Q: The target is a DUF523 domain-containing protein from Bacillota: MRIAVSACLIGENCKYSGGNNYSEKVIDYIKGNEVLPVCPEVLGGLPVPRESAEIVNGIVSHKDGTSVDKEFRKGAKKALETVKEQKIDLVILQSRSPSCGVNAIYDGSFSGKLISGKGVFADLLQKNGIKVIDVSDL

The starting antibody Fv, numbered sequentially along each chain, is: VH: QITLKESGPTLVKPTQTLTLTCTFSGFSLSTSGVSISWIRQPPGKALEWLASINWMGGEANNPSLKSRLTVTKDTSKNQVVLTMTNMDPVDTATYYCARMYMKIFIPGGFDVWGQGTLVTVSS VL: DIQMTQSPSSLSTSVGDRVTITCRASQGIAKFLAWYQQKPGKAPKLLIYAADKLQSGVASRFSGSGSGTDFTFTISSLQPEDVATYFCQQINNPPYTFGQGTKLEIK

Folding the sequences together gives this model.
Amino acid sequence: MRIAVSACLIGENCKYSGGNNYSEKVIDYIKGNEVLPVCPEVLGGLPVPRESAEIVNGIVSHKDGTSVDKEFRKGAKKALETVKEQKIDLVILQSRSPSCGVNAIYDGSFSGKLISGKGVFADLLQKNGIKVIDVSDL
Amino acid sequence: QITLKESGPTLVKPTQTLTLTCTFSGFSLSTSGVSISWIRQPPGKALEWLASINWMGGEANNPSLKSRLTVTKDTSKNQVVLTMTNMDPVDTATYYCARMYMKIFIPGGFDVWGQGTLVTVSS
Amino acid sequence: DIQMTQSPSSLSTSVGDRVTITCRASQGIAKFLAWYQQKPGKAPKLLIYAADKLQSGVASRFSGSGSGTDFTFTISSLQPEDVATYFCQQINNPPYTFGQGTKLEIK
């Protein structure tokens, strides 16, 4: 298969905090497949490290109210284009992220509360008929 | 064969801006998992990571040096450029560029280094 | 910043001896740890990556172990050409900090 993954899951230091979410479970799952790492936030021009963001009333924002929605959506479109060009069969995304969350996202209060919902990239992928799995469902 | 080479001035005066160029060959900065970093070493002291740029164009900077650093790439020339403003004698060091490649998505290290260039900051 | 505390700071021993150098991280870094050798006037050379994996072209007498916060680098049988300074480095989170080094000498 051709599998795209959130780059932080395979050890790229592209998290907002500057670290990674390296997952041996993801590494084992993708073994023997063609792999495309993606980070929509970096592709959208956001630095590492960067302030955390949540979706606040449909707009991706920092806690101080500064919008980064344009950068998130630009990055998601760039990542989607690559996913289509590479004919990706499956996308595995990091949980809860305002870009990549599939099942749940933070509620925009910056309080650690989760709600049902999708990140910007996860939503875009599903609207384009692309199969998406939350890393927590592996 | 993979190579990196640092070029730029070897002597700068305090307050001047340093610009160093890393010219590399034998690999592409567009390859997934590849990044290039700038790392310095003051004489007789530990190595200090300064900045990096990765295959997605993602940049990271050492927060202790904040707004003094800019790292850019020119993919048409196989070059990465470090700019460091407001140089001070404490910035006297050998400056290296180095590659990290996370092949097969295993945590990597800096597997190829340039020879380094000594930059002296004095009046 | 993640601080890397390396010990000992210097070591003098005999050809053929087993050498052990330790590195401690101020917080968990999983296996995002590399070991380097540096000789005077030269750039560092990567020996070990991912805490315990031997870099291609590196002699098998070099090894690493550990995970989390405590890491060990070993030379199983010291050779004359191993006289150098050895550094650990974490790459789990920027800034990618180095240990202060261990200067290894032969008696």

A: All structures and binding effects here are computed rather than measured, so they may be mistaken.

Q: What does heavy-chain W55M do?

A: It is predicted to bind much more weakly. The CDR-H2 tryptophan rests against P37 in a target strand, and the variant cannot be placed reliably. Aromatic faces pair well with proline rings, which a flexible methionine probably cannot imitate.

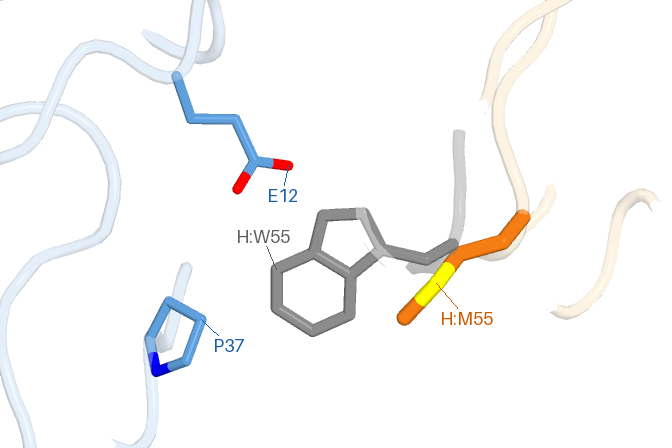
Heavy-chain W55M near target E12 and P37, with the old side chain gray, the new one orange and target residues blue. Each close-up shows one of several predicted models, with close polar atoms joined by dashes; the discussion ignores those that don't recur across predictions.

Q: And heavy-chain P107E?

A: The modelled interaction gets weaker. This CDR-H3 proline lies against target Y22. Where glutamate would sit is uncertain, but its charge seems a poor match for an aromatic face.

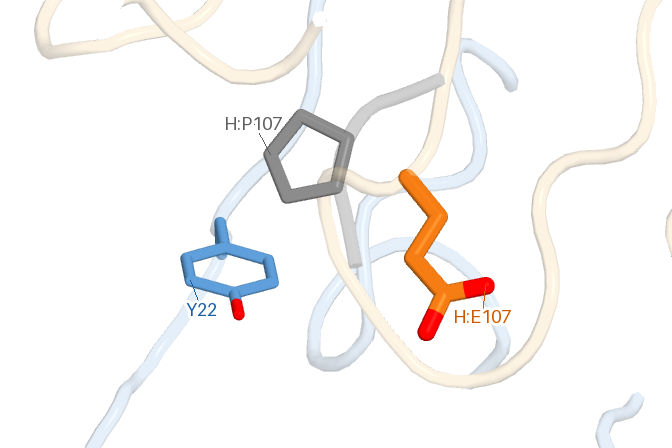
Heavy-chain P107E, overlaid on the earlier pose, beside target Y22.

Q: What about heavy-chain M56W?

A: That is predicted to be severely damaging. The CDR-H2 methionine nestles against target C39 and the helical residues V42 and L43. The variant has no dependable structure, though tryptophan may simply be too bulky here.

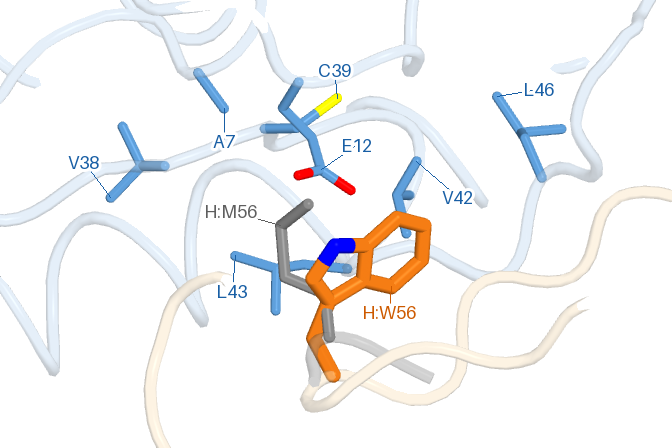
Heavy-chain M56W, overlaid on the earlier pose, near target C39, V42 and L43.

Q: How does light-chain N93T fare?

A: It is predicted to bind more weakly. The CDR-L3 asparagine touches target G19 and hydrogen-bonds to its backbone. Threonine's placement is unclear, but its shorter polar group may not reach.

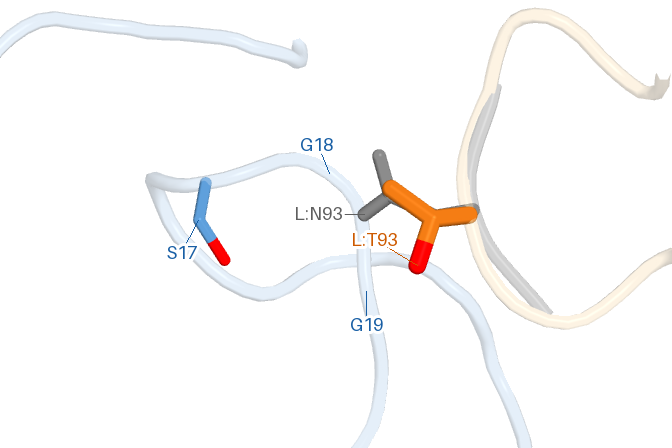
Light-chain N93T beside target S17, G18 and G19.

Q: What happens with heavy-chain M56I?

A: The modelled interaction weakens, though less than with tryptophan. Without a trustworthy pose, one can only infer that branched isoleucine follows target C39, V42 and L43 less well than flexible methionine.

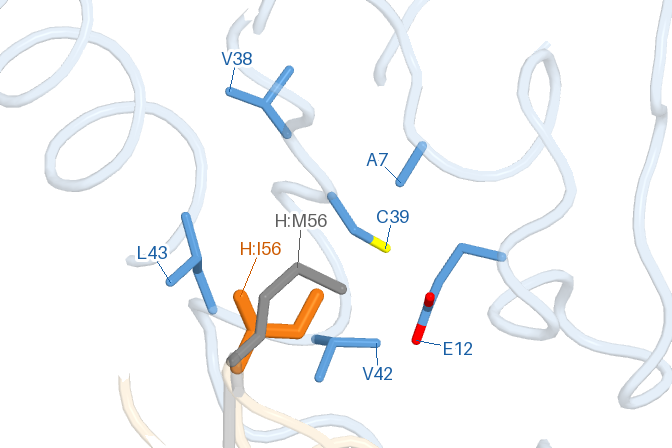
Heavy-chain M56I near target C39, V42 and L43.

Q: And heavy-chain W55I?

A: Predicted binding is much weaker, and the new contacts are unresolved. Neither methionine nor isoleucine stands in for tryptophan against target P37, suggesting that the broad ring matters beyond being hydrophobic.

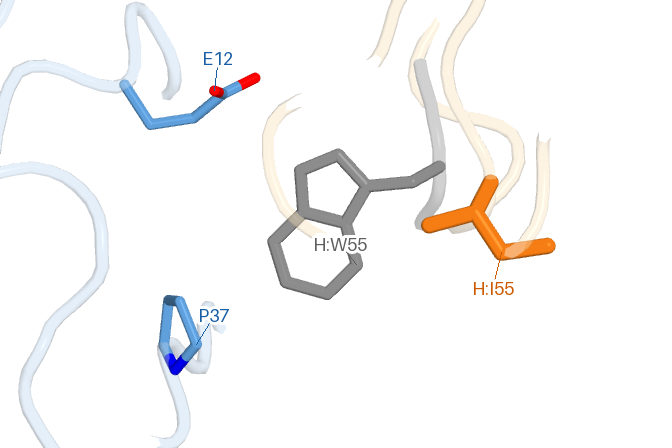
Heavy-chain W55I, overlaid on the earlier pose, near target E12 and P37.

Q: What does heavy-chain F105I do?

A: It is predicted to be damaging. This CDR-H3 phenylalanine covers target I10, V35 and P37, while its backbone hydrogen-bonds to target Y22. Isoleucine cannot be positioned with confidence and may fit that arrangement poorly.

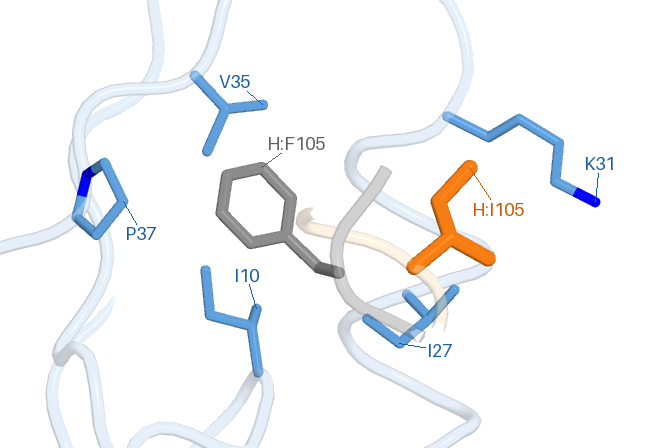
Heavy-chain F105I near target I10, V35 and P37.

Q: How about heavy-chain F105M + light-chain Y96S?

A: The pair is predicted to bind more weakly. It removes both that phenylalanine and a CDR-L3 tyrosine that touches and hydrogen-bonds to target N13. No reliable structure emerges, and either replacement could be responsible.

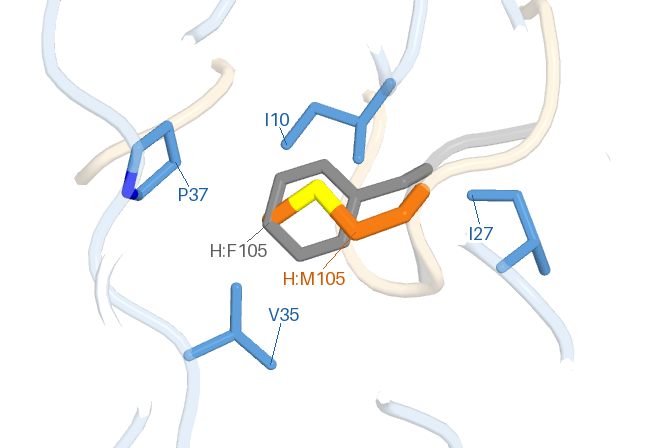
Heavy-chain F105M near target I10, I27, V35 and P37.

Q: And light-chain N93S?

A: The modelled interaction gets weaker, so the parent sequence is still the starting one. Serine's position is uncertain, but like threonine it may fall short of the target G19 backbone.

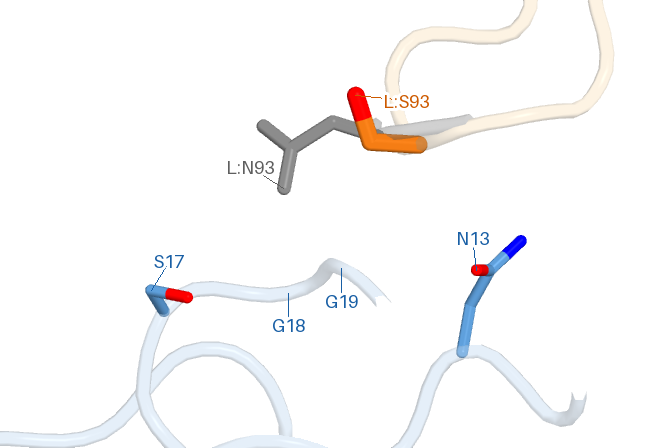
Light-chain N93S near target N13, G18 and G19.

Q: What comes of heavy-chain F105P + light-chain I91S?

A: This step is predicted to be advantageous, and both replacements enter the parent sequence. Proline trades phenylalanine's contacts for one with I27 in a target helix, while serine keeps isoleucine's backbone hydrogen bond to target N13. Heavy-chain M56 and M102 gain contact with target V38 and E12, respectively. Packing is lost between heavy-chain P107 and target Y22, light-chain F32 and target N20, and light-chain N93 and target G19. The interface seems to resettle, and neither replacement can be credited alone.

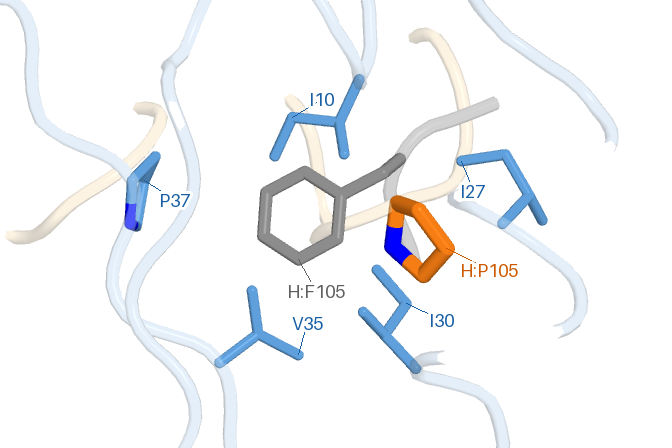
Heavy-chain F105P near target I10, I27, V35 and P37.

Q: What does heavy-chain M56W do in this background?

A: Again it is predicted to bind far more weakly, so methionine stays. That side chain now touches target V38, C39, V42 and L43. Tryptophan yields no credible pose, plausibly through crowding.

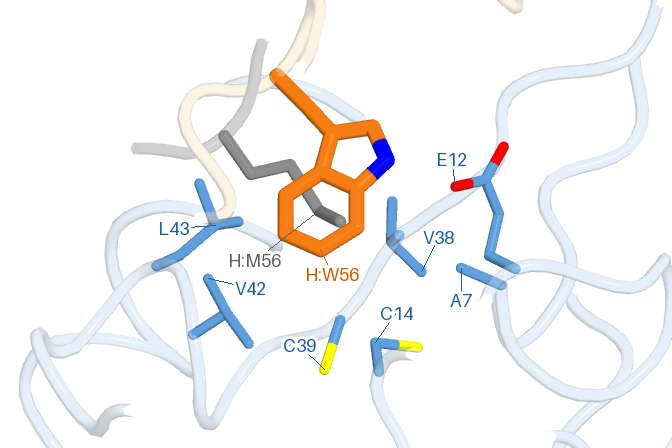
Heavy-chain M56W near target V38, C39, V42 and L43.

Q: What about light-chain A30K?

A: It is predicted to bind more tightly and is carried forward. The CDR-L1 alanine makes no lasting contact, whereas lysine hydrogen-bonds to target N20 and lies against target Y22. Its length and polar tip probably let it serve both loop residues.

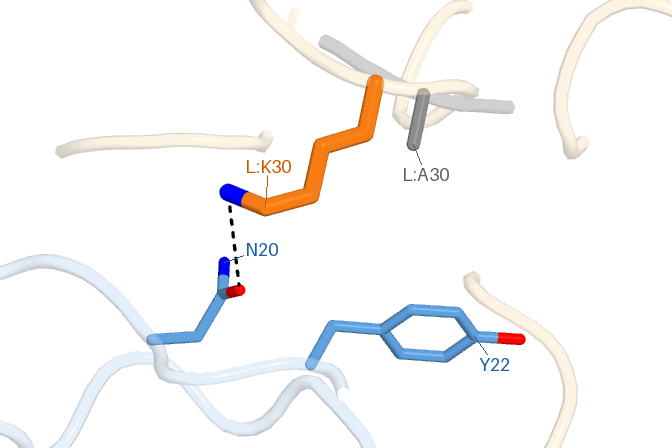
Light-chain A30K beside target N20 and Y22.

Q: And light-chain P94I?

A: The modelled interaction gets much stronger, making this the parent sequence. Just before this step, the CDR-L3 proline touches target N13. Isoleucine instead contacts target G18, and their backbones form a hydrogen bond, perhaps using the amide hydrogen that proline lacks. Heavy-chain N61 also gains a backbone pairing with target V48, and heavy-chain P63 meets target P49.

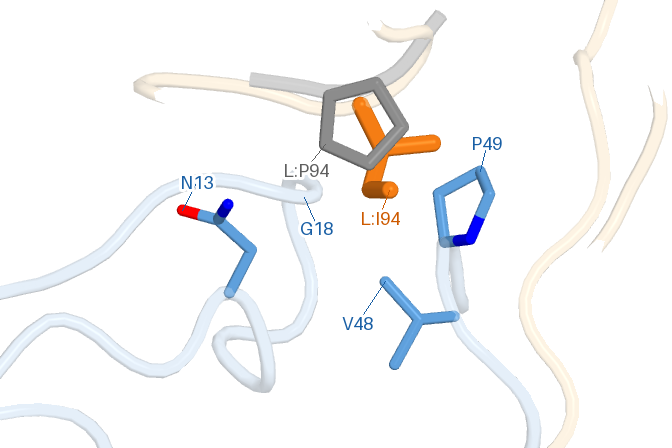
Light-chain P94I with target N13, G18, V48 and P49.

Q: How does light-chain N92D fare?

A: It is predicted to be tolerated, without a gain, and is not kept. Both residues hydrogen-bond to target N20 through backbone and side chain, so the added charge appears to matter little.

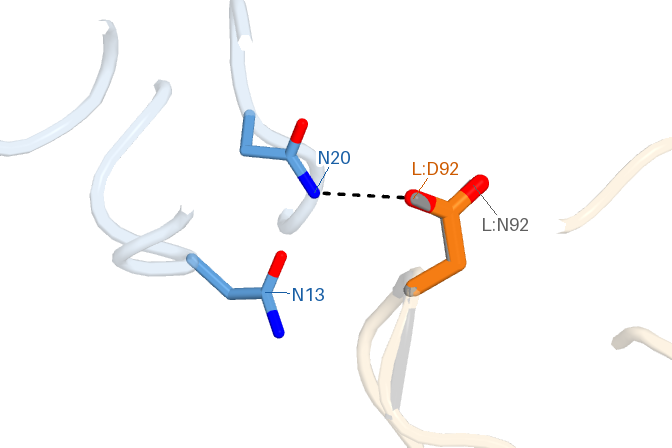
Light-chain N92D near target N13 and N20.

Q: What does light-chain K30Q do?

A: Predicted binding is about the same, and lysine stays. Glutamine keeps the hydrogen bond to target N20 but leaves target Y22. Light-chain N92 loses a hydrogen bond to target N20, while light-chain I94 gains contact with target V48. A positive charge therefore seems unnecessary.

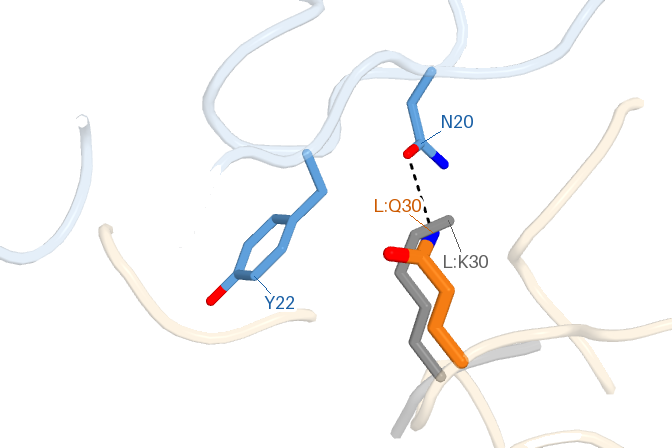
Light-chain K30Q beside target N20 and Y22.

Q: What about light-chain F32I + N93A?

A: Together they are predicted to be damaging, and neither is kept. Phenylalanine lies against target G11 and Y22, whereas isoleucine only grazes target N20. Alanine gives up the hydrogen bond to target G19, and light-chain K30 loses target Y22. New contacts from heavy-chain A60 and light-chain I94 to target V48 apparently do not compensate. The two replacements' effects cannot be separated.

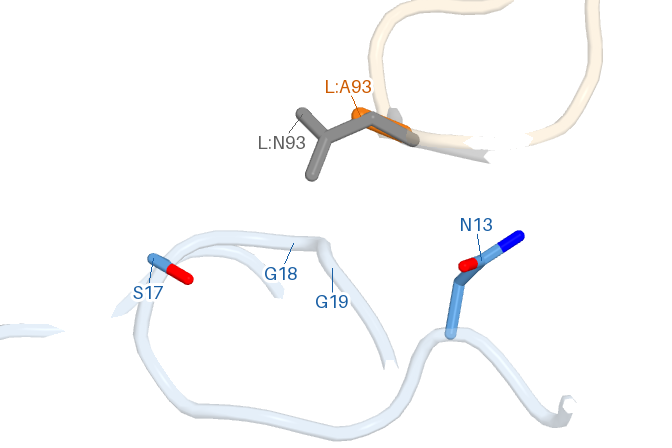
Light-chain N93A near target N13, G18 and G19.

Q: And heavy-chain M102R?

A: The modelled interaction is essentially unchanged, so the parent sequence stands. The CDR-H3 methionine touches target I10, G11 and E12. Arginine hydrogen-bonds to the backbones of the first two and forms a salt bridge with the third. However, heavy-chain N54 loses its hydrogen bond to target E12, and heavy-chain I104 loses target V35, so gains and losses may cancel.

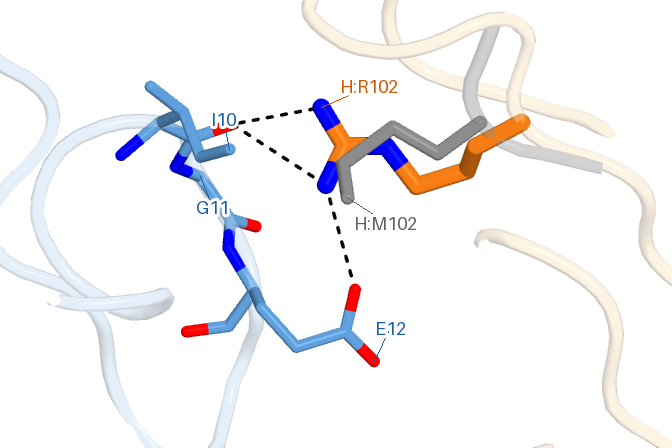
Heavy-chain M102R near target I10, G11 and E12.

Q: Which design ranks highest overall?

A: Heavy-chain F105P + light-chain A30K + I91S + P94I, which is predicted to bind far more tightly than the start: VH: QITLKESGPTLVKPTQTLTLTCTFSGFSLSTSGVSISWIRQPPGKALEWLASINWMGGEANNPSLKSRLTVTKDTSKNQVVLTMTNMDPVDTATYYCARMYMKIPIPGGFDVWGQGTLVTVSS VL: DIQMTQSPSSLSTSVGDRVTITCRASQGIKKFLAWYQQKPGKAPKLLIYAADKLQSGVASRFSGSGSGTDFTFTISSLQPEDVATYFCQQSNNIPYTFGQGTKLEIK

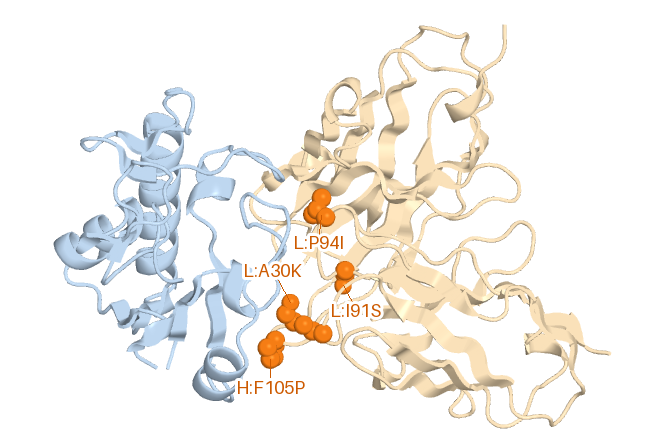
The final complex, with the target pale blue, the binder pale orange and side chains differing from the start as orange spheres.

Q: What does this target want from a binder?

A: In the heavy chain, the predictions favor a broad aromatic at 55 against target P37 and flexible methionine at 56 against target V38, C39, V42 and L43. Heavy-chain N54 hydrogen-bonds to target E12, heavy-chain I104 covers target I10, V35 and P37, and the heavy-chain E59 and N61 backbones pair with target V48. Heavy-chain 102 accepts methionine or arginine, and heavy-chain P105 is favored together with light-chain S91.

In the light chain, they favor hydrogen bonds to the target's loop residues: lysine or glutamine at 30 and asparagine or aspartate at 92 for target N20, asparagine at 93 for target G19, and especially isoleucine over proline at 94 for target G18. Light-chain F32 and Y96 look worth keeping, though that evidence comes from paired replacements.

The predictions most strongly disfavor losing the ring at heavy-chain 55 or putting tryptophan at heavy-chain 56. They also argue against isoleucine at heavy-chain 56 or 105, glutamate at heavy-chain 107, and serine or threonine at light-chain 93.